# Fitting a minibinder to a bacterial HEAT repeat protein

The target is a bacterial HEAT repeat domain-containing protein: MIRYFCPSCWAEVSKTEKICPYCKESIEKWDEKSFVEKLISSLTHSERSIVYRACYILGERREKTAVELLIHLLNSTNDHFLKEEIVEALGKIGDERALPVLINELLNNPSFLVRGKAATALENFKGSKEVIEALKRAMGDCSRYVKESALKSLDKLRSR

The starting design is a 64-residue minibinder: MFELSEKLKEKFKEKLELPEKDIQFIIQLVLNGQGERTLESFKKIYGSEDSEEVISEIIKEIKK

In silico complex, binder last:
């Protein structure tokens, strides 16, 4: 249930480890505030795997303090896999500030993988007219994955 | 060589319903060395069996 991550490289580790088996850095204590601050600062790390892991963990923890930086990174990166991670994290966080960029990614990203993730992310937001219209437009997508993701999110929003 | 690509394109259309531009996008990802990341994304969407069949064949085709 509780998952532990190395605060230097964000690889998943066991609670009992004192030295990360992956990056070899010392793991001396688990401070909640220091942990979140390190996660957010890792979003600008030069090592892509660390950035991906940080995005994932921020999403799992629903860290609203990361939302503005995640939006900025989404708009500035050319890495479509990073966009997938950010879109997924923003969906899990569910902060309304992300809504405009998620709709843009759904309708305009050249990667059907990102468009599908954006459709799924929108199920975690209020079913406003804007969200419903964006998902309906996505049902005209050329990709079955995107259409099915949009339909699933529409069904979830309509049921509640 | 290109014949293998056409057969793979038919498999994409039949099993995964991917349009041509999405197939070309996937090919570019694999050409850029991102085949393993692409496979990971595909497994989440289409399951391991179909993903391995399709993405692994693209990787093999590009390596020759």
């Amino acid at each position: 249930m509780i998952r532990y991550f190395c605060p230097s490289c964000w690889a998943e580790v066991s609670k009992t480890e004192k030295i990360c088996p992956y990056c070899k850095e010392s793991i001396e204590k688990w401070d909640e505030k220091s942990f979140v601050e390190k996660l957010i600062s890792s979003l600008t790390h030069s090592e892509r795997s660390i950035v991906y892991r940080a995005c994932y963990i921020l999403g799992e923890r629903r860290e609203k303090t990361a939302v503005e930086l995640l939006i900025h990174l989404l708009n500035s990166t050319n890495d479509h896999f990073l966009k997938e991670e950010i879109v997924e994290a923003l969906g899990k966080i569910g902060d309304e500030r992300a809504l405009p960029v998620l709709i843009n990614e759904l309708l305009n990203n050249p990667s059907f993988l990102v468009r599908g993730k954006a459709a799924t992310a929108l199920e975690n937001f209020k079913g406003s007219k804007e969200v419903i219209e964006a998902l309906k437009r996505a049902m005209g997508d050329c990709s079955r994955y995107v259409k099915e993701s949009a339909l699933k999110s529409l069904d979830k929003l309509r049921s509640r | 060589m290109f014949e293998l690509s056409e057969k793979l394109k038919e498999k994409f259309k039949e099993k995964l319903e991917l349009p041509e531009k999405d197939i070309q996008f996937i090919i570019q990802l694999v050409l850029n060395g991102q085949g393993e990341r692409t496979l990971e994304s595909f497994k989440k969407i289409y399951g391991s069996e179909d993903s391995e069949e399709v993405i692994s064949e693209i990787i093999k085709e590009i390596k020759k």

The site spans neighboring target helices and their loops. Phe81, Phe112, Leu113 and Tyr145 offer greasy surfaces, with acidic Glu84 and Glu85 and basic Lys117 and Arg144 among them. The binder meets this face with its second and third helices and the loop after its first.

All structures and outcomes here are a model's predictions, unverified by experiment. Each trial edits the parent sequence, meaning the best design so far, and is compared with it.

## The second helix and its neighbors

Are Glu17Gly, Asp22Ser and Phe25Glu together likely to reinforce the interaction? The binder's loop residue Glu17 forms a salt bridge with target Arg144. On its second helix, Asp22 rests against target Phe112, and Phe25 against His80 and Ser111. No, they likely undermine it. The model cannot place the variant reliably, and no single edit can be blamed.

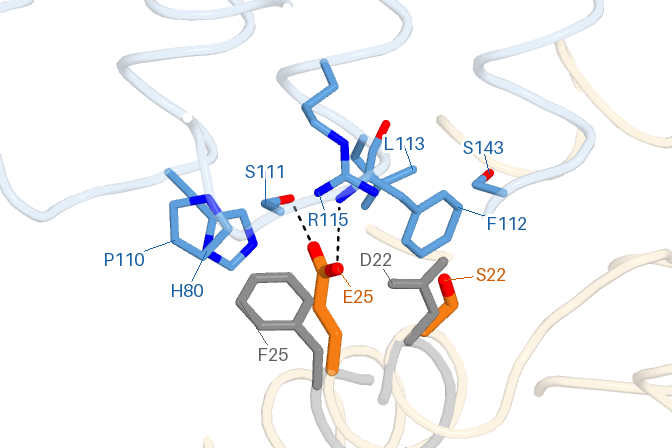
Phe25Glu and Asp22Ser near target His80, Ser111 and Phe112, with old side chains gray, new ones orange and target residues blue. Each close-up shows one of several predicted models, with close polar atoms joined by dashes; the text follows the consensus of the predictions, so the two can differ.

Would Phe25Glu, Leu29Tyr and Ser41Arg mature affinity? Beyond Phe25's contacts, second-helix Leu29 leans on target Phe81, while third-helix Ser41 touches Leu113 and hydrogen-bonds to Glu84. No, predicted affinity stays flat. In a shifted pose, Glu25 bonds to target Ser111 and the Phe112 backbone, and both Tyr29 and Arg41 engage Glu84. Losses at binder Leu18 and Arg37 may offset these gains.

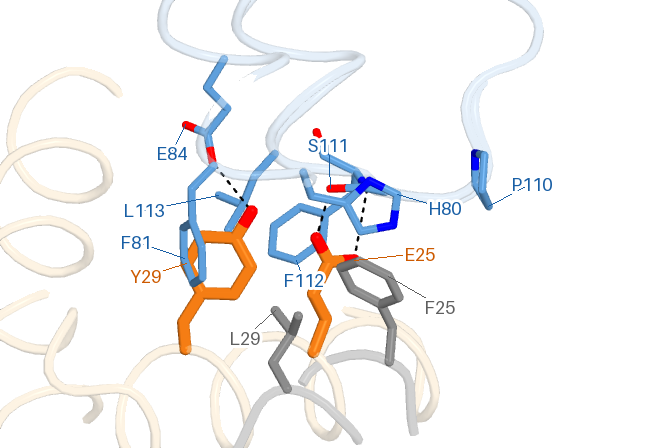
Phe25Glu and Leu29Tyr beside target Phe81, Glu84, Ser111 and Phe112.

## The third helix and beyond

Does Ile45Val compromise recognition? The binder's Ile45, on the third helix, lies against target Tyr145. No, modelled recognition is unaffected. Valine still reaches the ring, so the missing carbon seems dispensable.

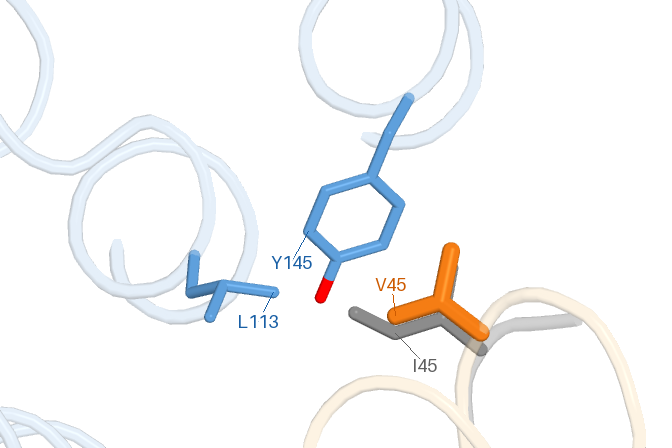
Ile45Val with target Leu113 and Tyr145.

Can a variant with Glu17Gly, Phe25Glu and Arg37Ile out-bind the parent sequence? Alongside the Glu17 and Phe25 edits, this replaces a third-helix arginine that touches target Tyr52 and Phe81 and pairs with Glu85. No, it is predicted to fall short, with no dependable pose. Removing two salt bridges at once may be too much.

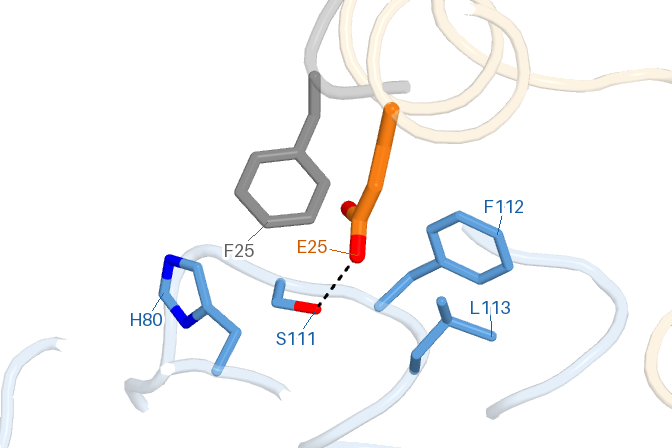
Phe25Glu near target His80, Ser111, Phe112 and Leu113.

What does Glu52Lys do to predicted binding? The binder's Glu52, on the fourth helix, has no lasting contact with the target. Nothing. Lysine makes none either, and although binder Arg37 loses its salt bridge to target Glu85, no cost shows.

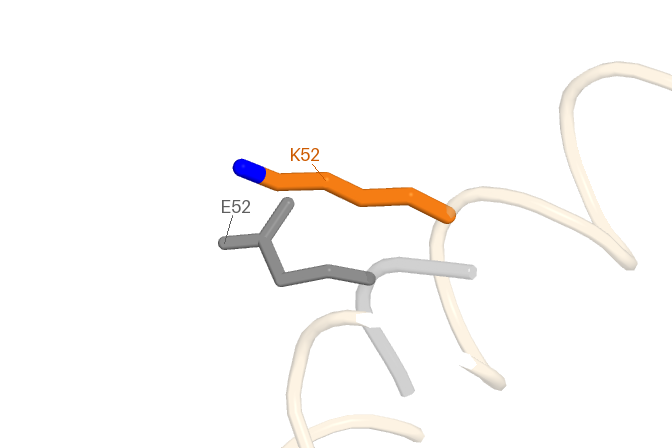
Glu52Lys, with no target residue close enough to draw.

## Around the target's Phe112 and Phe81

Is Phe25Glu alone worse at binding than the parent sequence? The binder's ring at this position lies against target His80 and Ser111. No, it is computed to be equivalent. Glutamate hydrogen-bonds to Ser111 and touches Phe112, but the pose shifts and binder Ser41 lets go of target Glu84 and Leu113. It looks like an even trade.

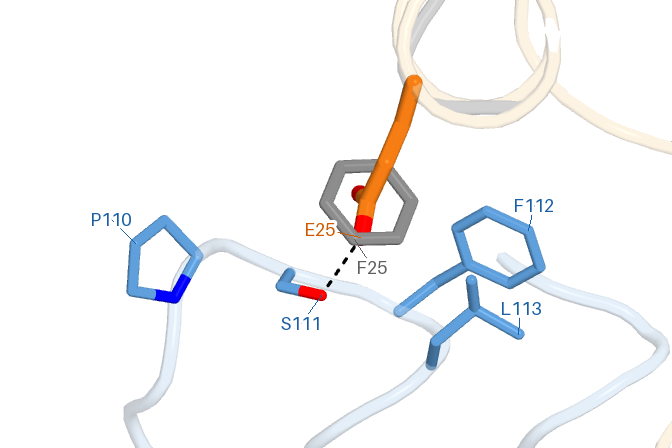
Phe25Glu by target Ser111 and Phe112, with the old binder laid onto the new pose.

Are Lys21His, Leu29Gly and Arg37Pro likely to strengthen the interaction? The binder's second-helix Lys21 only grazes target Cys142, while Leu29 and Arg37 both cover Phe81. No, they likely weaken it, and no convincing complex emerges. Glycine and proline tend to destabilize helices, and here they also remove side chains that meet Phe81.

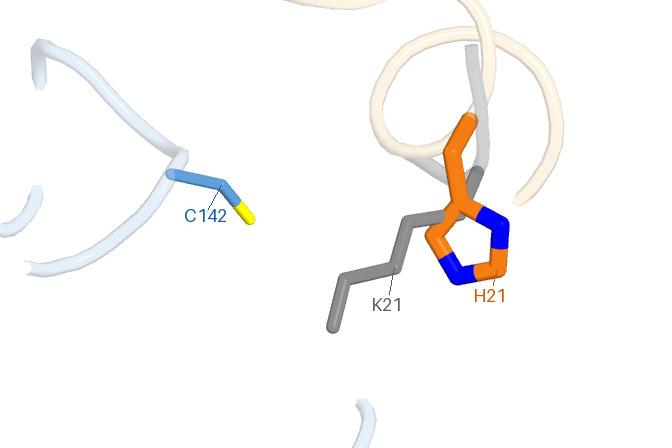
Lys21His near target Cys142, with the variant laid onto the earlier pose.

Would Asp22Glu, Ile26Ala and Ile45Val count as affinity maturation? The binder's Asp22 and Ile26, a helical turn apart, both contact target Phe112, and Ile45 contacts Tyr145. No, predicted affinity erodes, and the pose becomes uncertain. Ile45Val is harmless alone, so suspicion falls on the other two, perhaps because alanine leaves Phe112 poorly covered.

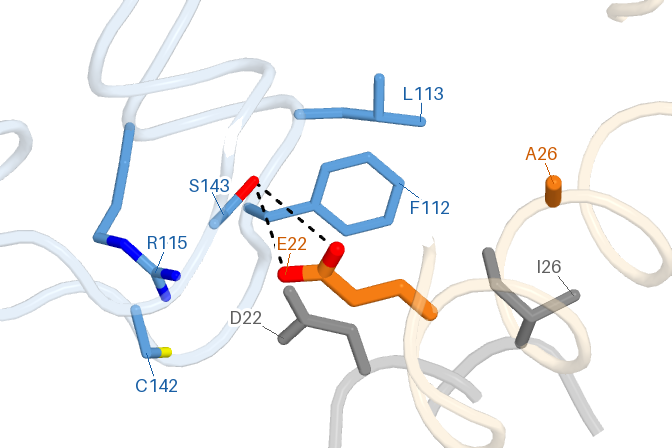
Asp22Glu and Ile26Ala around target Phe112, Arg115 and Ser143.

Do Leu18Ile, Asp22Pro and Phe25His compromise recognition? The binder's loop residue Leu18 joins Asp22 against target Phe112, with Phe25 on neighboring Ser111. Yes, modelled recognition suffers, and no pose can be trusted. Proline may distort the second helix, though the three edits cannot be separated.

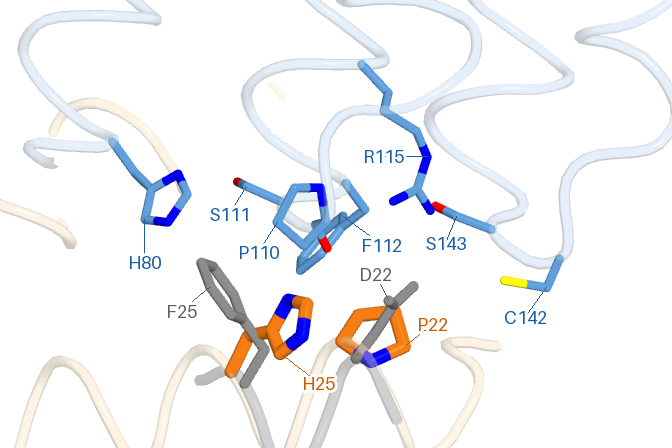
Phe25His and Asp22Pro near target Ser111 and Phe112, with the variant laid onto the earlier pose.

Can the Leu18Lys variant out-bind the parent sequence? The binder's leucine supplies a hydrophobic contact to target Phe112. No, it is expected to fall short, and the model finds no settled placement. Lysine plausibly gives up that contact while bringing a positive charge near target Arg144.

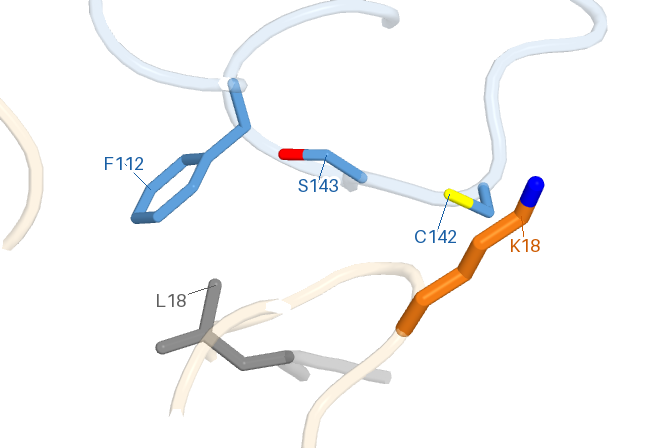
Leu18Lys near target Phe112, Cys142 and Ser143, with the variant laid onto the earlier pose.

What verdict describes the predicted binding effect of Leu29Met? The binder's Leu29 sits on target Phe81. None. Methionine keeps that contact and binder Thr38 joins it, suggesting that either greasy side chain will do.

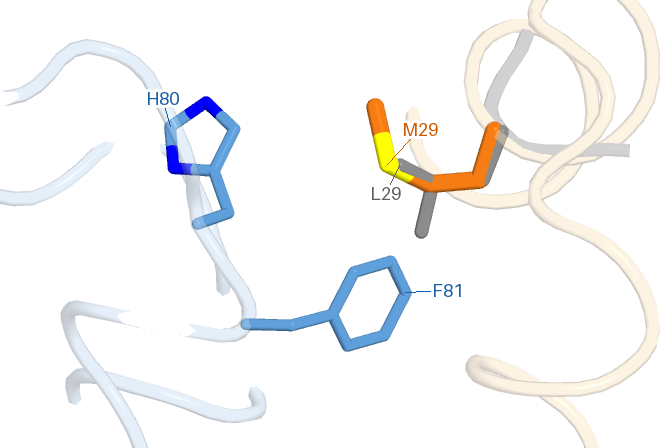
Leu29Met beside target His80 and Phe81.

## The binder's loop and the end of its second helix

Is Glu17Gly alone worse at binding than the parent sequence? The binder's Glu17 lies against target Arg144 and forms a salt bridge with it. No, it is predicted to be far better, and it becomes the parent sequence. Glycine merely brushes target Ser143 and Arg144, while binder Asp22 gains a hydrogen bond to Ser143.

That bond also appears in variants that only tie, so it cannot be the whole explanation. Perhaps an exposed salt bridge is worth little and glycine lets the loop settle. The earlier setbacks containing Glu17Gly show that any such benefit depends on the accompanying edits.

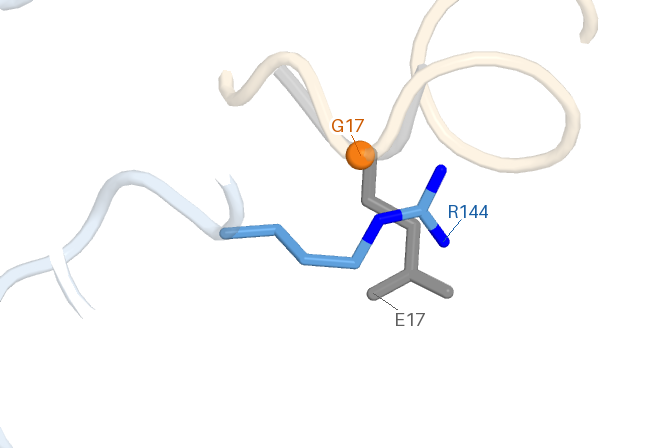
Glu17Gly next to target Arg144.

Is Leu29Tyr likely to reinforce the interaction? The binder's leucine still rests on target Phe81. No, it likely undermines it. Tyrosine adds contacts with target Glu84 and Leu113 and hydrogen bonds to Glu84 and Ser111. However, binder Ser41 trades Glu84 for Lys117, and Pro19 and Arg37 each lose a contact. The larger ring may fit awkwardly in this parent, though the contacts alone do not explain the decline.

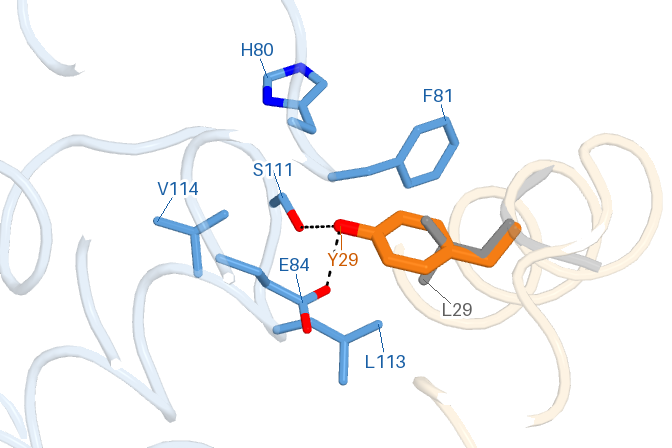
Leu29Tyr among target Phe81, Glu84, Ser111 and Leu113, with the old binder laid onto the new pose.

Would Leu18Glu, Asp22Ser and Leu29Tyr together mature affinity? The binder's Leu18 and Asp22 touch target Phe112, Asp22 also bonds to Ser143, and Leu29 covers Phe81. Yes, predicted affinity matures, and all three are carried forward.

The pose shifts. Glu18 hydrogen-bonds to target Ser143 and the backbone of Arg144 and Tyr145, while Ser22 stays on Phe112. Tyr29 spans target Phe81, Glu84 and Leu113, and binder Arg37 gains a salt bridge to Glu84.

Target Arg144 and Tyr145 begin a helix, where exposed backbone NH groups welcome a carboxylate. This may explain why glutamate is accepted at position 18 and lysine is not. Tyrosine loses on its own, so it apparently needs its partners, but the credit belongs to the set.

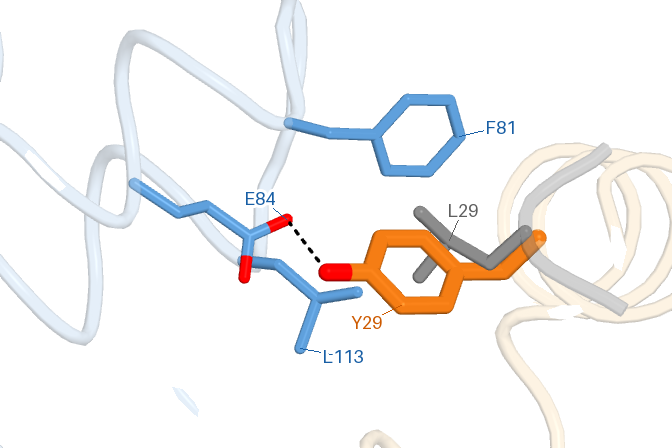
Leu29Tyr against target Phe81, Glu84 and Leu113, with the old binder laid onto the new pose.

## Facing the target's Ser111 and Phe81

Does Phe25Val compromise recognition? The binder's Phe25 now covers target Pro110, Ser111 and Phe112. Yes, modelled recognition is compromised. Valine no longer reaches Pro110, and the bridge from binder Arg37 to target Glu84 disappears. It probably gives up surface without offering a hydrogen bond in return.

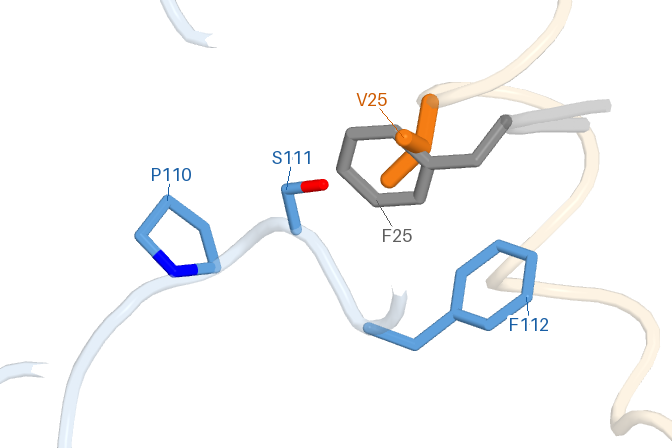
Phe25Val by target Pro110, Ser111 and Phe112.

Can the Gln34Glu variant out-bind the parent sequence? The binder's Gln34, on the third helix, lies against target Phe81. No, it is predicted to fall short. Glutamate keeps the contact, but binder Asn32 leaves Phe81 and Arg37 loses target Glu84. Another negative charge may be unwelcome near the target's Glu84 and Glu85.

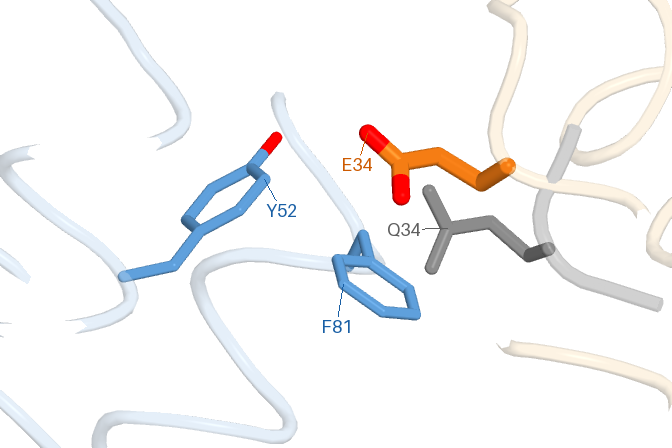
Gln34Glu near target Tyr52 and Phe81.

What verdict sums up the predicted binding effect of Phe25Glu in this parent sequence? The binder's ring again starts out against target Pro110, Ser111 and Phe112. Improvement. The edit is kept. Glutamate hydrogen-bonds to Ser111 and the Phe112 backbone, capping the start of another target helix, and binder Phe42 replaces Ser41 against target Tyr145. The same edit only ties in the starting design, so the rearranged interface may position it more usefully.

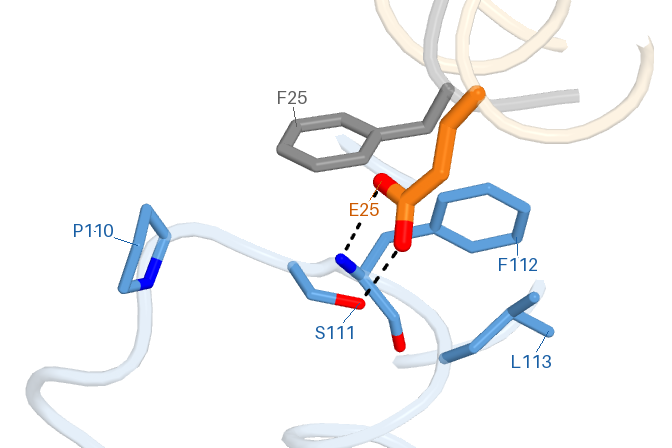
Phe25Glu with target Pro110, Ser111, Phe112 and Leu113.

## What this target wants

The best design carries Glu17Gly, Leu18Glu, Asp22Ser, Phe25Glu and Leu29Tyr. It has a confidently modelled interface and is predicted to bind far better than the start: MFELSEKLKEKFKEKLGEPEKSIQEIIQYVLNGQGERTLESFKKIYGSEDSEEVISEIIKEIKK

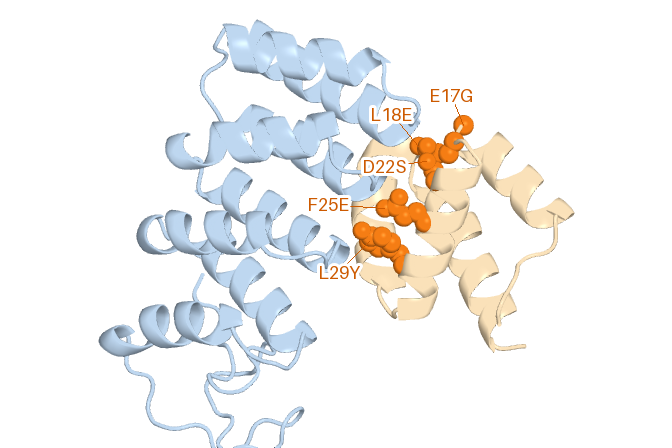
The whole final complex, with the target pale blue, the binder pale orange and the changed side chains as orange spheres.

The predictions favor glutamates at binder positions 18 and 25, each meeting a serine and exposed backbone at the start of a target helix. They also favor glycine at 17, serine at 22 and tyrosine at 29, which covers target Phe81 and bonds to Glu84. These choices depend on each other: the edits at 17, 22 and 25 lose as a trio, yet belong to the best design once 18 and 29 also change.

Hydrophobic side chains at binder positions 26, 42, 45 and 46 cover target Phe112, Leu113 and Tyr145, with valine tolerated at 45 in the starting design. Binder Arg37 pairs with target Glu84 and Glu85, and neutral Gln34 suits Phe81.

The predictions disfavor lysine at 18, valine at 25, glutamate at 34 and tyrosine at 29 without its partners. Combinations that put proline or glycine into the contact helices, trim Ile26 or remove Arg37 also fare poorly.